User: The target is a heavy-metal-associated domain-containing protein from Prolixibacteraceae.

Target sequence: MERVVLKTDLSCPHCIKKVEPILKSEKGVIDYSIDLNHPEKRITISSEEININNLIANIERVGYKAERV

Starting minibinder: SITLRDIRRFIRRHVRDEEIVRKIMKHGSEIAEALEEGEYPEDELMRYLRMDVRELLRKAGVRDVEEVMEGILRRFRLLARQRRARRQ

Here is the predicted structure of the unmutated complex.
């Protein structure tokens, strides 16, 4: 099991609603948490055989930036 | 009546770094959309926007951060309220 951290430009719970379907549907994502109180708006992902570049691309398609920390 | 262009112009009076301007506009637009939909308490949403705008203004080296921040927040709040009124 791997842990991956993404920094993002999420703003609030409304934004989380847009990205959660992506996190829930991405192959290899076991669990995740989002910390909107962190300056980098981090998503912490527990993963197994994840294609992180694919996840980032999917997040960007719904209008948010994401980058592996 | 206020527009996104008006808000961007206000921010540019205080912030020279166009990337920081873009980030403030992104966060503000997201919060305005959330305020318009009405699912979350306004005070909660404005807390998130205040946090993000303050951080970005500090990075930009703005001298009167709190005053400029409150001006930005007021404008996005106004934008959201006028958009909601038009949907009625």
């Amino acid at each position: 099991m791997e842990r991956v951290v993404l920094k993002t430009d999420l703003s609030c719970p409304h934004c989380i609603k847009k990205v959660e379907p992506i996190l829930k549907s991405e192959k290899g994502v076991i669990d995740y948490s989002i910390d909107l109180n962190h300056p980098e708006k981090r998503i912490t992902i527990s993963s197994e055989e994840i294609n992180i570049n694919n996840l980032i691309a999917n997040i960007e398609r719904v209008g948010y930036k994401a980058e592996r920390v | 009546s206020i527009t996104l262009r008006d808000i961007r112009r206000f921010i540019r009076r205080h912030v020279r770094d166009e990337e920081i301007v873009r980030k403030i506009m992104k966060h503000g637009s997201e919060i305005a959309e959330a305020l318009e939909e009405g699912e979350y308490p306004e005070d909660e949403l404005m807390r998130y926007l205040r946090m993000d705008v303050r951080e970005l203004l500090r990075k930009a080296g703005v001298r009167d951060v709190e005053e400029v921040m409150e001006g930005i927040l007021r404008r996005f709040r106004l934008l959201a309220r006028q958009r909601r009124a038009r949907r009625q």

All structures and binding outcomes here are computational predictions, not assay results.

How does the binder edit H27R affect the bound state?

Expert: It is predicted to destabilise it. H27, on binder helix 2, lies against target D9 and S11 and hydrogen-bonds to S11. Arginine bonds to the D9 backbone instead and brings its positive charge near target K41. Repulsion and the lost S11 bond probably both hurt. The start remains the running best.

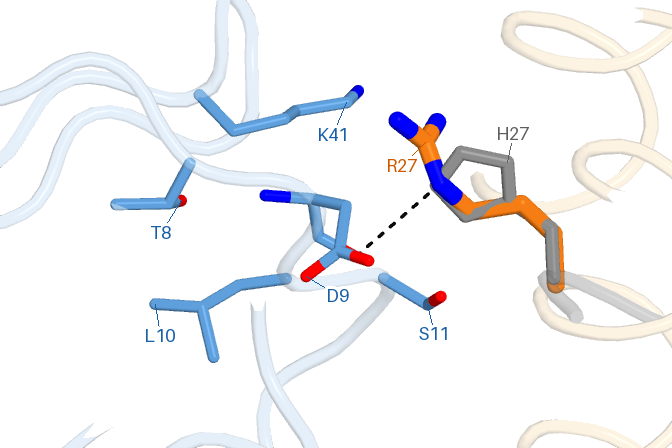
H27R beside target D9, S11 and K41, with the old side chain gray, the new one orange and target residues blue. In every panel, a dashed line is a polar contact in that particular model; only those that persist from model to model count as bonds in the text.

User: Does R47K reduce binding?

Expert: No, predicted binding holds. R47, on binder helix 3, hydrogen-bonds to target N37, whereas lysine finds no lasting partner. That bond appears dispensable, but the edit brings no gain and is not kept.

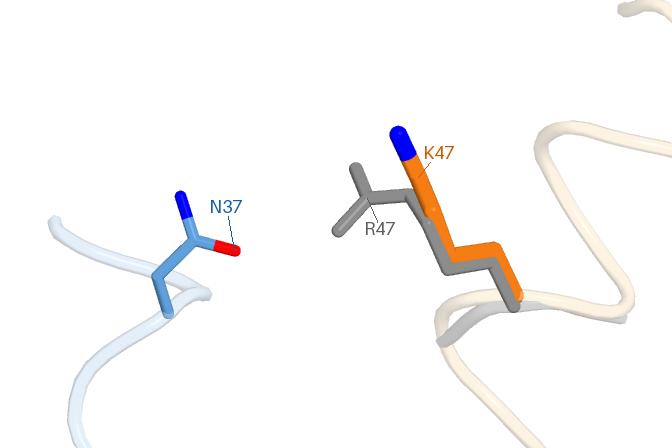
R47K with target N37.

User: Does K26M do anything to binding at all?

Expert: Yes, it weakens predicted binding. On helix 2, the binder's K26 forms a salt bridge with target D9, hydrogen-bonds to the G63 backbone and rests against Y64. Methionine touches D9 but has no charged amino group to make either polar link, which likely explains the loss. K26 stays.

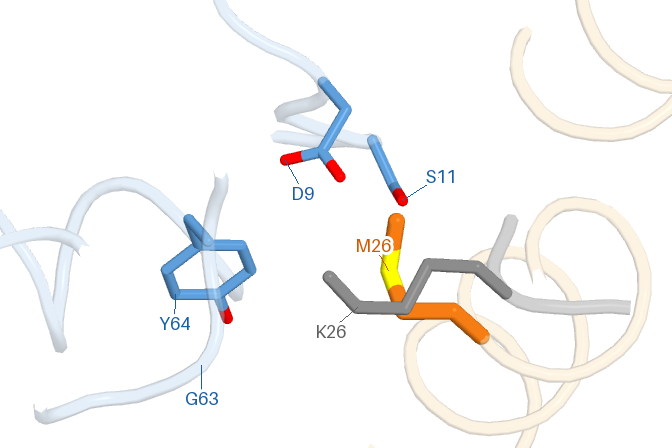
K26M with target D9, G63 and Y64.

User: Would I31M strengthen the binder's grip?

Expert: No, the modelled grip weakens. Both side chains reach from helix 2 to target C12, so the contacts do not explain the difference. Branched isoleucine may fit with less loss of freedom than flexible methionine. I31 is retained.

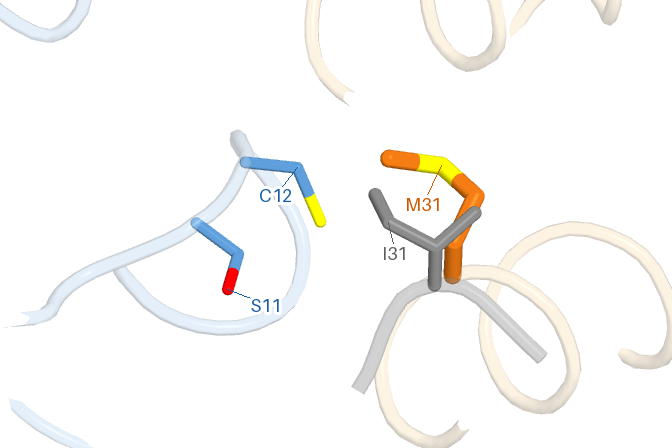
I31M with target S11 and C12.

User: How would you characterise the impact of Y40E?

Expert: The predicted stability of the complex is about the same. Y40, in a binder loop, lies against target P13, H14 and K17, while glutamate only grazes P13 and K17. Its negative charge near K17 may offset the lost ring packing. The running best is unchanged.

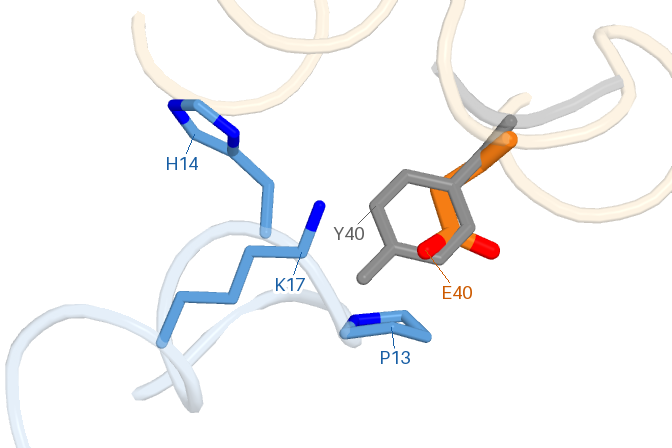
Y40E with target P13, H14 and K17.

User: Does D52K reduce binding to the target?

Expert: Yes, predicted binding falls sharply. D52 on binder helix 3 forms a salt bridge with target K41. This candidate cannot be placed reliably, so its contacts are unknown, but turning an attractive charge pair into a repulsive one is a plausible cause. D52 stays.

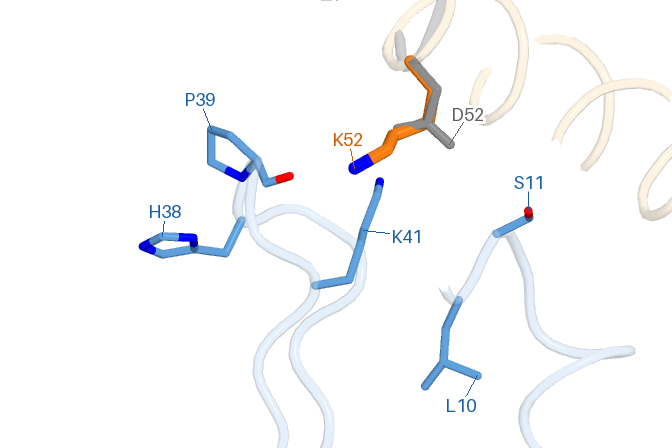
D52K laid onto the earlier design's pose, with target S11, P39 and K41.

User: Does E39S make any difference?

Expert: Not really, it is predicted to be neutral. The binder's loop residue E39 touches target K17 and forms a salt bridge with it, while serine makes no persistent contact. That bridge seems to contribute little. The edit is not carried forward.

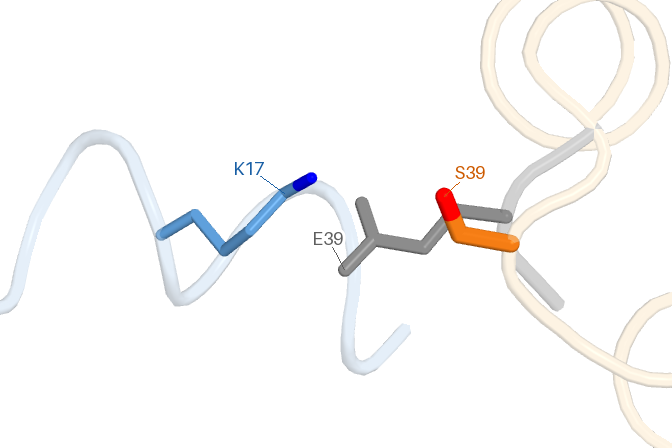
E39S with target K17.

User: Would A34L tighten the grip?

Expert: No, the predicted grip is far weaker. A34 on binder helix 2 sits against target H14. With leucine, no dependable bound arrangement emerges, so crowding at a spot suited to a methyl group is only an inference. Alanine remains.

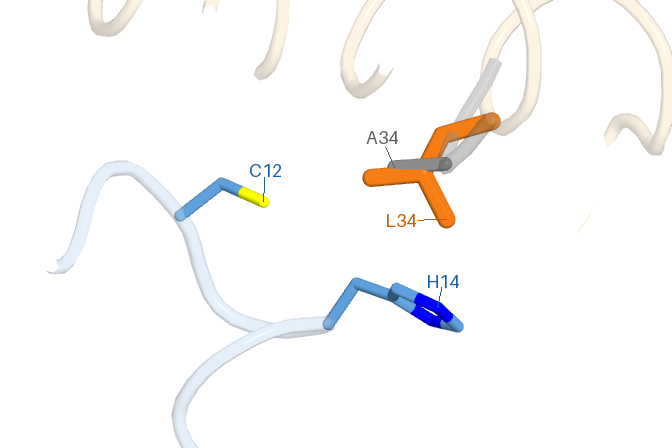
A34L with target C12 and H14.

User: What does Y48Q do to the bound state?

Expert: It is predicted to destabilise it severely. From binder helix 3, Y48 covers target C12, P13 and L36, a largely nonpolar patch. The glutamine candidate has no trustworthy placement, but a smaller, polar side chain presumably cannot replace the ring's broad surface. Y48 stays.

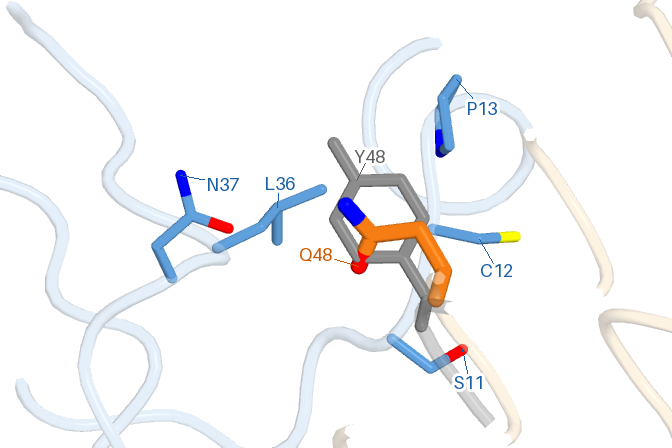
Y48Q with target C12, P13 and L36.

User: Does Y48W reduce binding?

Expert: Yes, computed binding drops. Tryptophan keeps tyrosine's partners and also reaches target N37. Other contacts shift, and the salt bridge between binder K26 and target D9 is among those lost. The larger ring may nudge the binder out of position, and the edit is set aside.

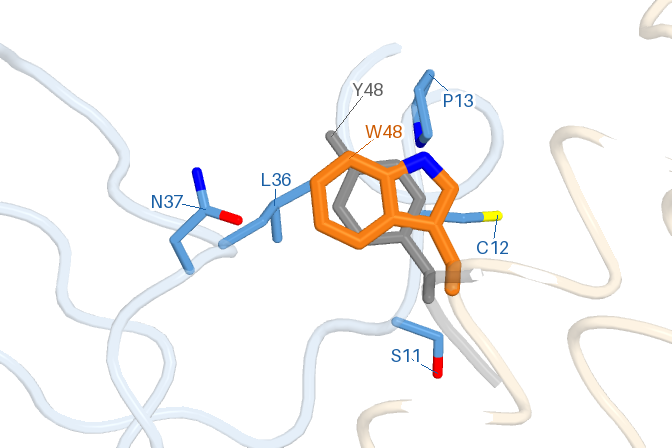
Y48W with target C12, P13, L36 and N37.

User: Does Y40R affect binding at all?

Expert: Yes, it greatly weakens predicted binding. Arginine keeps the loop's contact with target P13 but not tyrosine's with H14 and K17, and binder E30 loses its salt bridge to target K18. Since glutamate is tolerated here, losing the ring is unlikely to be the whole cause. Positive charge near target K17 is the likelier problem. The start is still the running best.

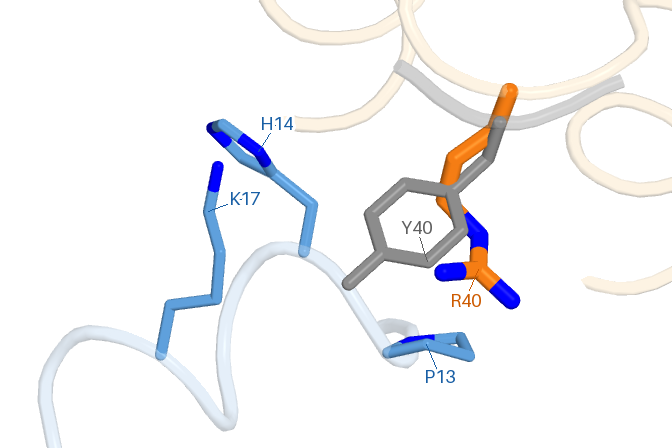
Y40R with target P13, H14 and K17.

User: Would E55R strengthen how the binder grips the target?

Expert: Yes, it strengthens predicted binding. E55 on binder helix 3 has no stable target contact, whereas arginine reaches target P39. Laying its long side chain against the proline ring may supply the gain. This candidate becomes the running best.

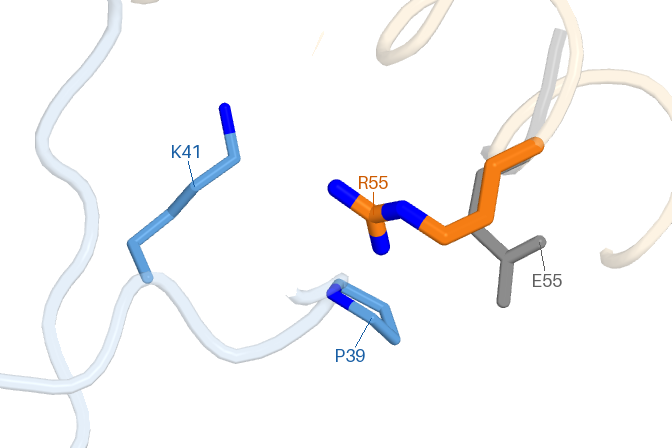
E55R with target P39 and K41.

User: How does adding E37S affect the bound state?

Expert: The modelled bound state is stabilised. E37 on binder helix 2 leans on target H14, and serine gives up that contact. Binder Y40 now hydrogen-bonds to H14, although it and binder E39 stop packing against target K17. The smaller residue may let Y40 settle beside the histidine. E37S joins E55R in the running best.

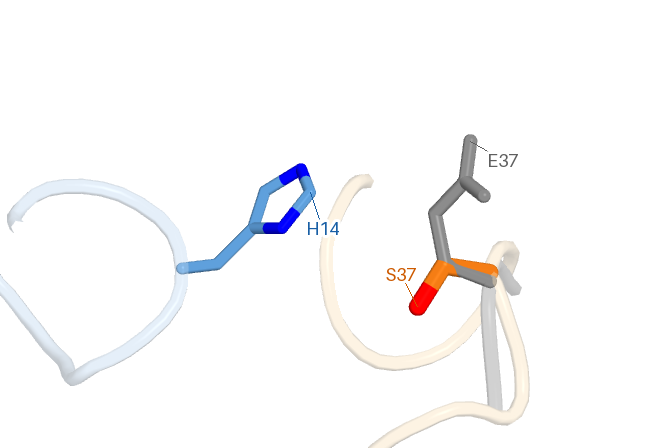
E37S with target H14.

User: Does L78R reduce binding?

Expert: No, binding is expected to hold. Neither leucine nor arginine at this position on binder helix 4 engages the target steadily, which fits the neutral result. The edit is not kept.

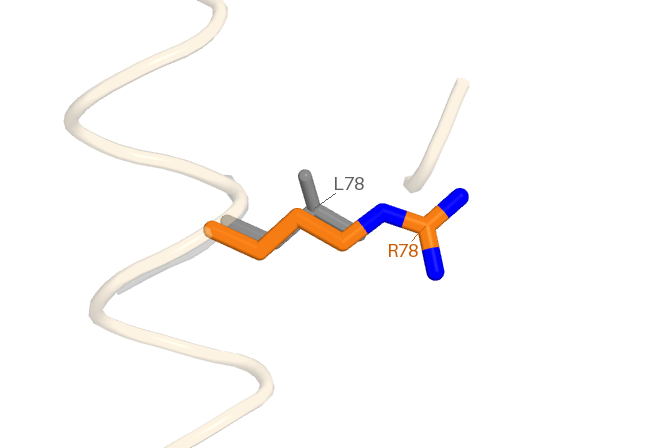
L78R, with no target residue close enough to be drawn.

User: Does E30D do anything to binding?

Expert: Yes, it improves predicted binding. E30 on binder helix 2 touches target C15 and Y64, hydrogen-bonds to Y64 and forms a salt bridge with K18. Aspartate keeps C15 but exchanges the rest for packing and a hydrogen bond with target S11. A shorter, less flexible acid may suit that spot well enough to outweigh the losses. The running best is now E55R+E37S+E30D.

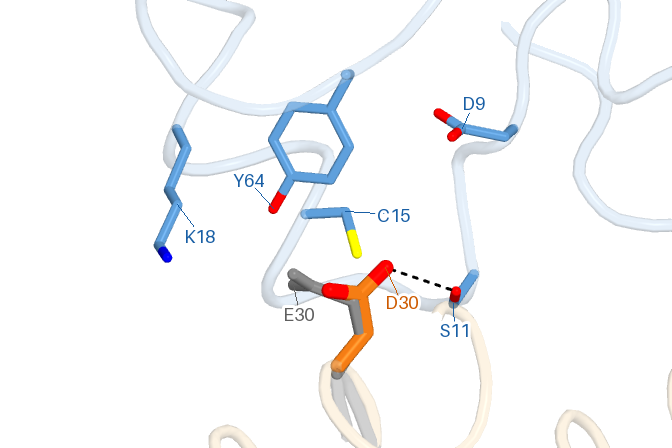
E30D with target S11, C15, K18 and Y64.

User: Would A34L strengthen the grip in this background?

Expert: No, the computed grip weakens greatly, as it does in the starting design. Leucine still touches target H14, but neighbouring binder E33 loses its contacts with target H14 and K18, and binder E39 loses its bridge to target K17. New contacts, including a hydrogen bond from binder E44 to target H14, do not compensate. The extra bulk probably displaces this edge of the interface, and A34 stays.

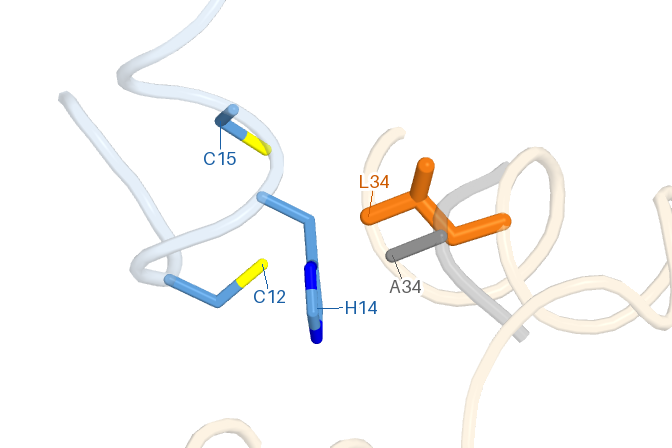
A34L with target C12, H14 and C15.

User: How would you characterise the impact of Y48F?

Expert: Predicted stability is essentially unaltered. Phenylalanine covers target C12, P13 and L36 just as tyrosine does, suggesting that the ring matters and the hydroxyl adds little. The running best keeps Y48.

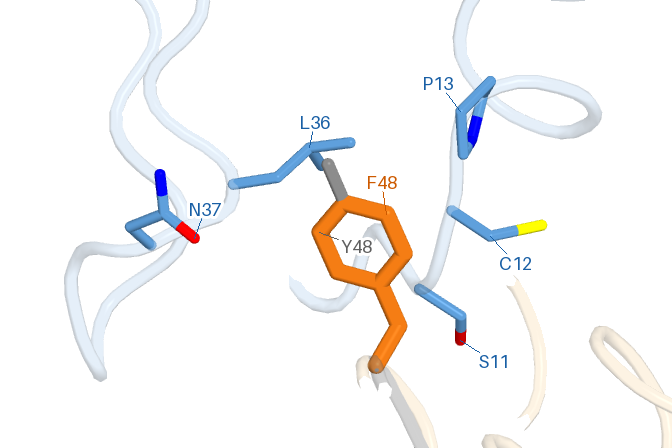
Y48F with target C12, P13 and L36.

User: Which candidate is best overall?

Expert: E55R+E37S+E30D is predicted to bind far better than the start, and its interface is modelled with confidence.

Its sequence: SITLRDIRRFIRRHVRDEEIVRKIMKHGSDIAEALESGEYPEDELMRYLRMDVRRLLRKAGVRDVEEVMEGILRRFRLLARQRRARRQ

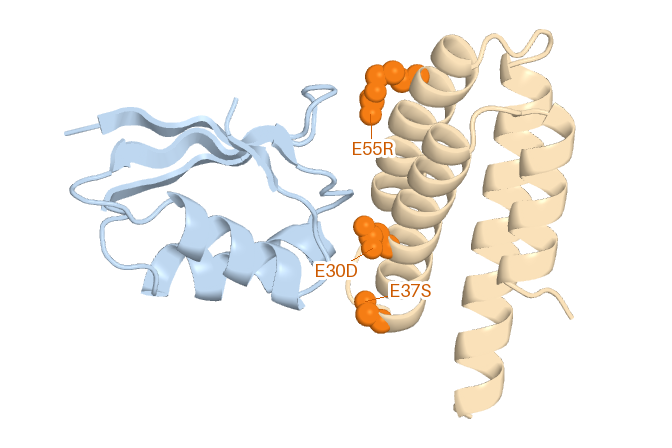
The whole final complex, with the target pale blue, the binder pale orange and the side chains from E55R+E37S+E30D as orange spheres.

User: What does this target want from a binder?

Expert: The predictions favour a close fit of binder helices 2 and 3 around the target stretch from S11 to C15. Binder position 48 does best with tyrosine or phenylalanine over target C12, P13 and L36. Isoleucine is preferred to methionine at binder position 31, and small alanine to leucine at 34.

Around that core, they favour binder K26 by target D9 and G63, binder H27 and D30 hydrogen-bonding to target S11, and acidic binder D52 opposite target K41. A small serine at binder position 37 and an arginine at 55, reaching target P39, each improve predicted binding. Binder positions 39, 47 and 78 tolerate the edits tried.

The predictions disfavour extra bulk at binder position 34, glutamine or tryptophan at 48, and replacing K26 with methionine. They also disfavour arginine at 27 or 40 and lysine at 52, all near target lysines. Charge has to be judged site by site, though, since binder R55 is favoured despite lying near target K41 in the final model.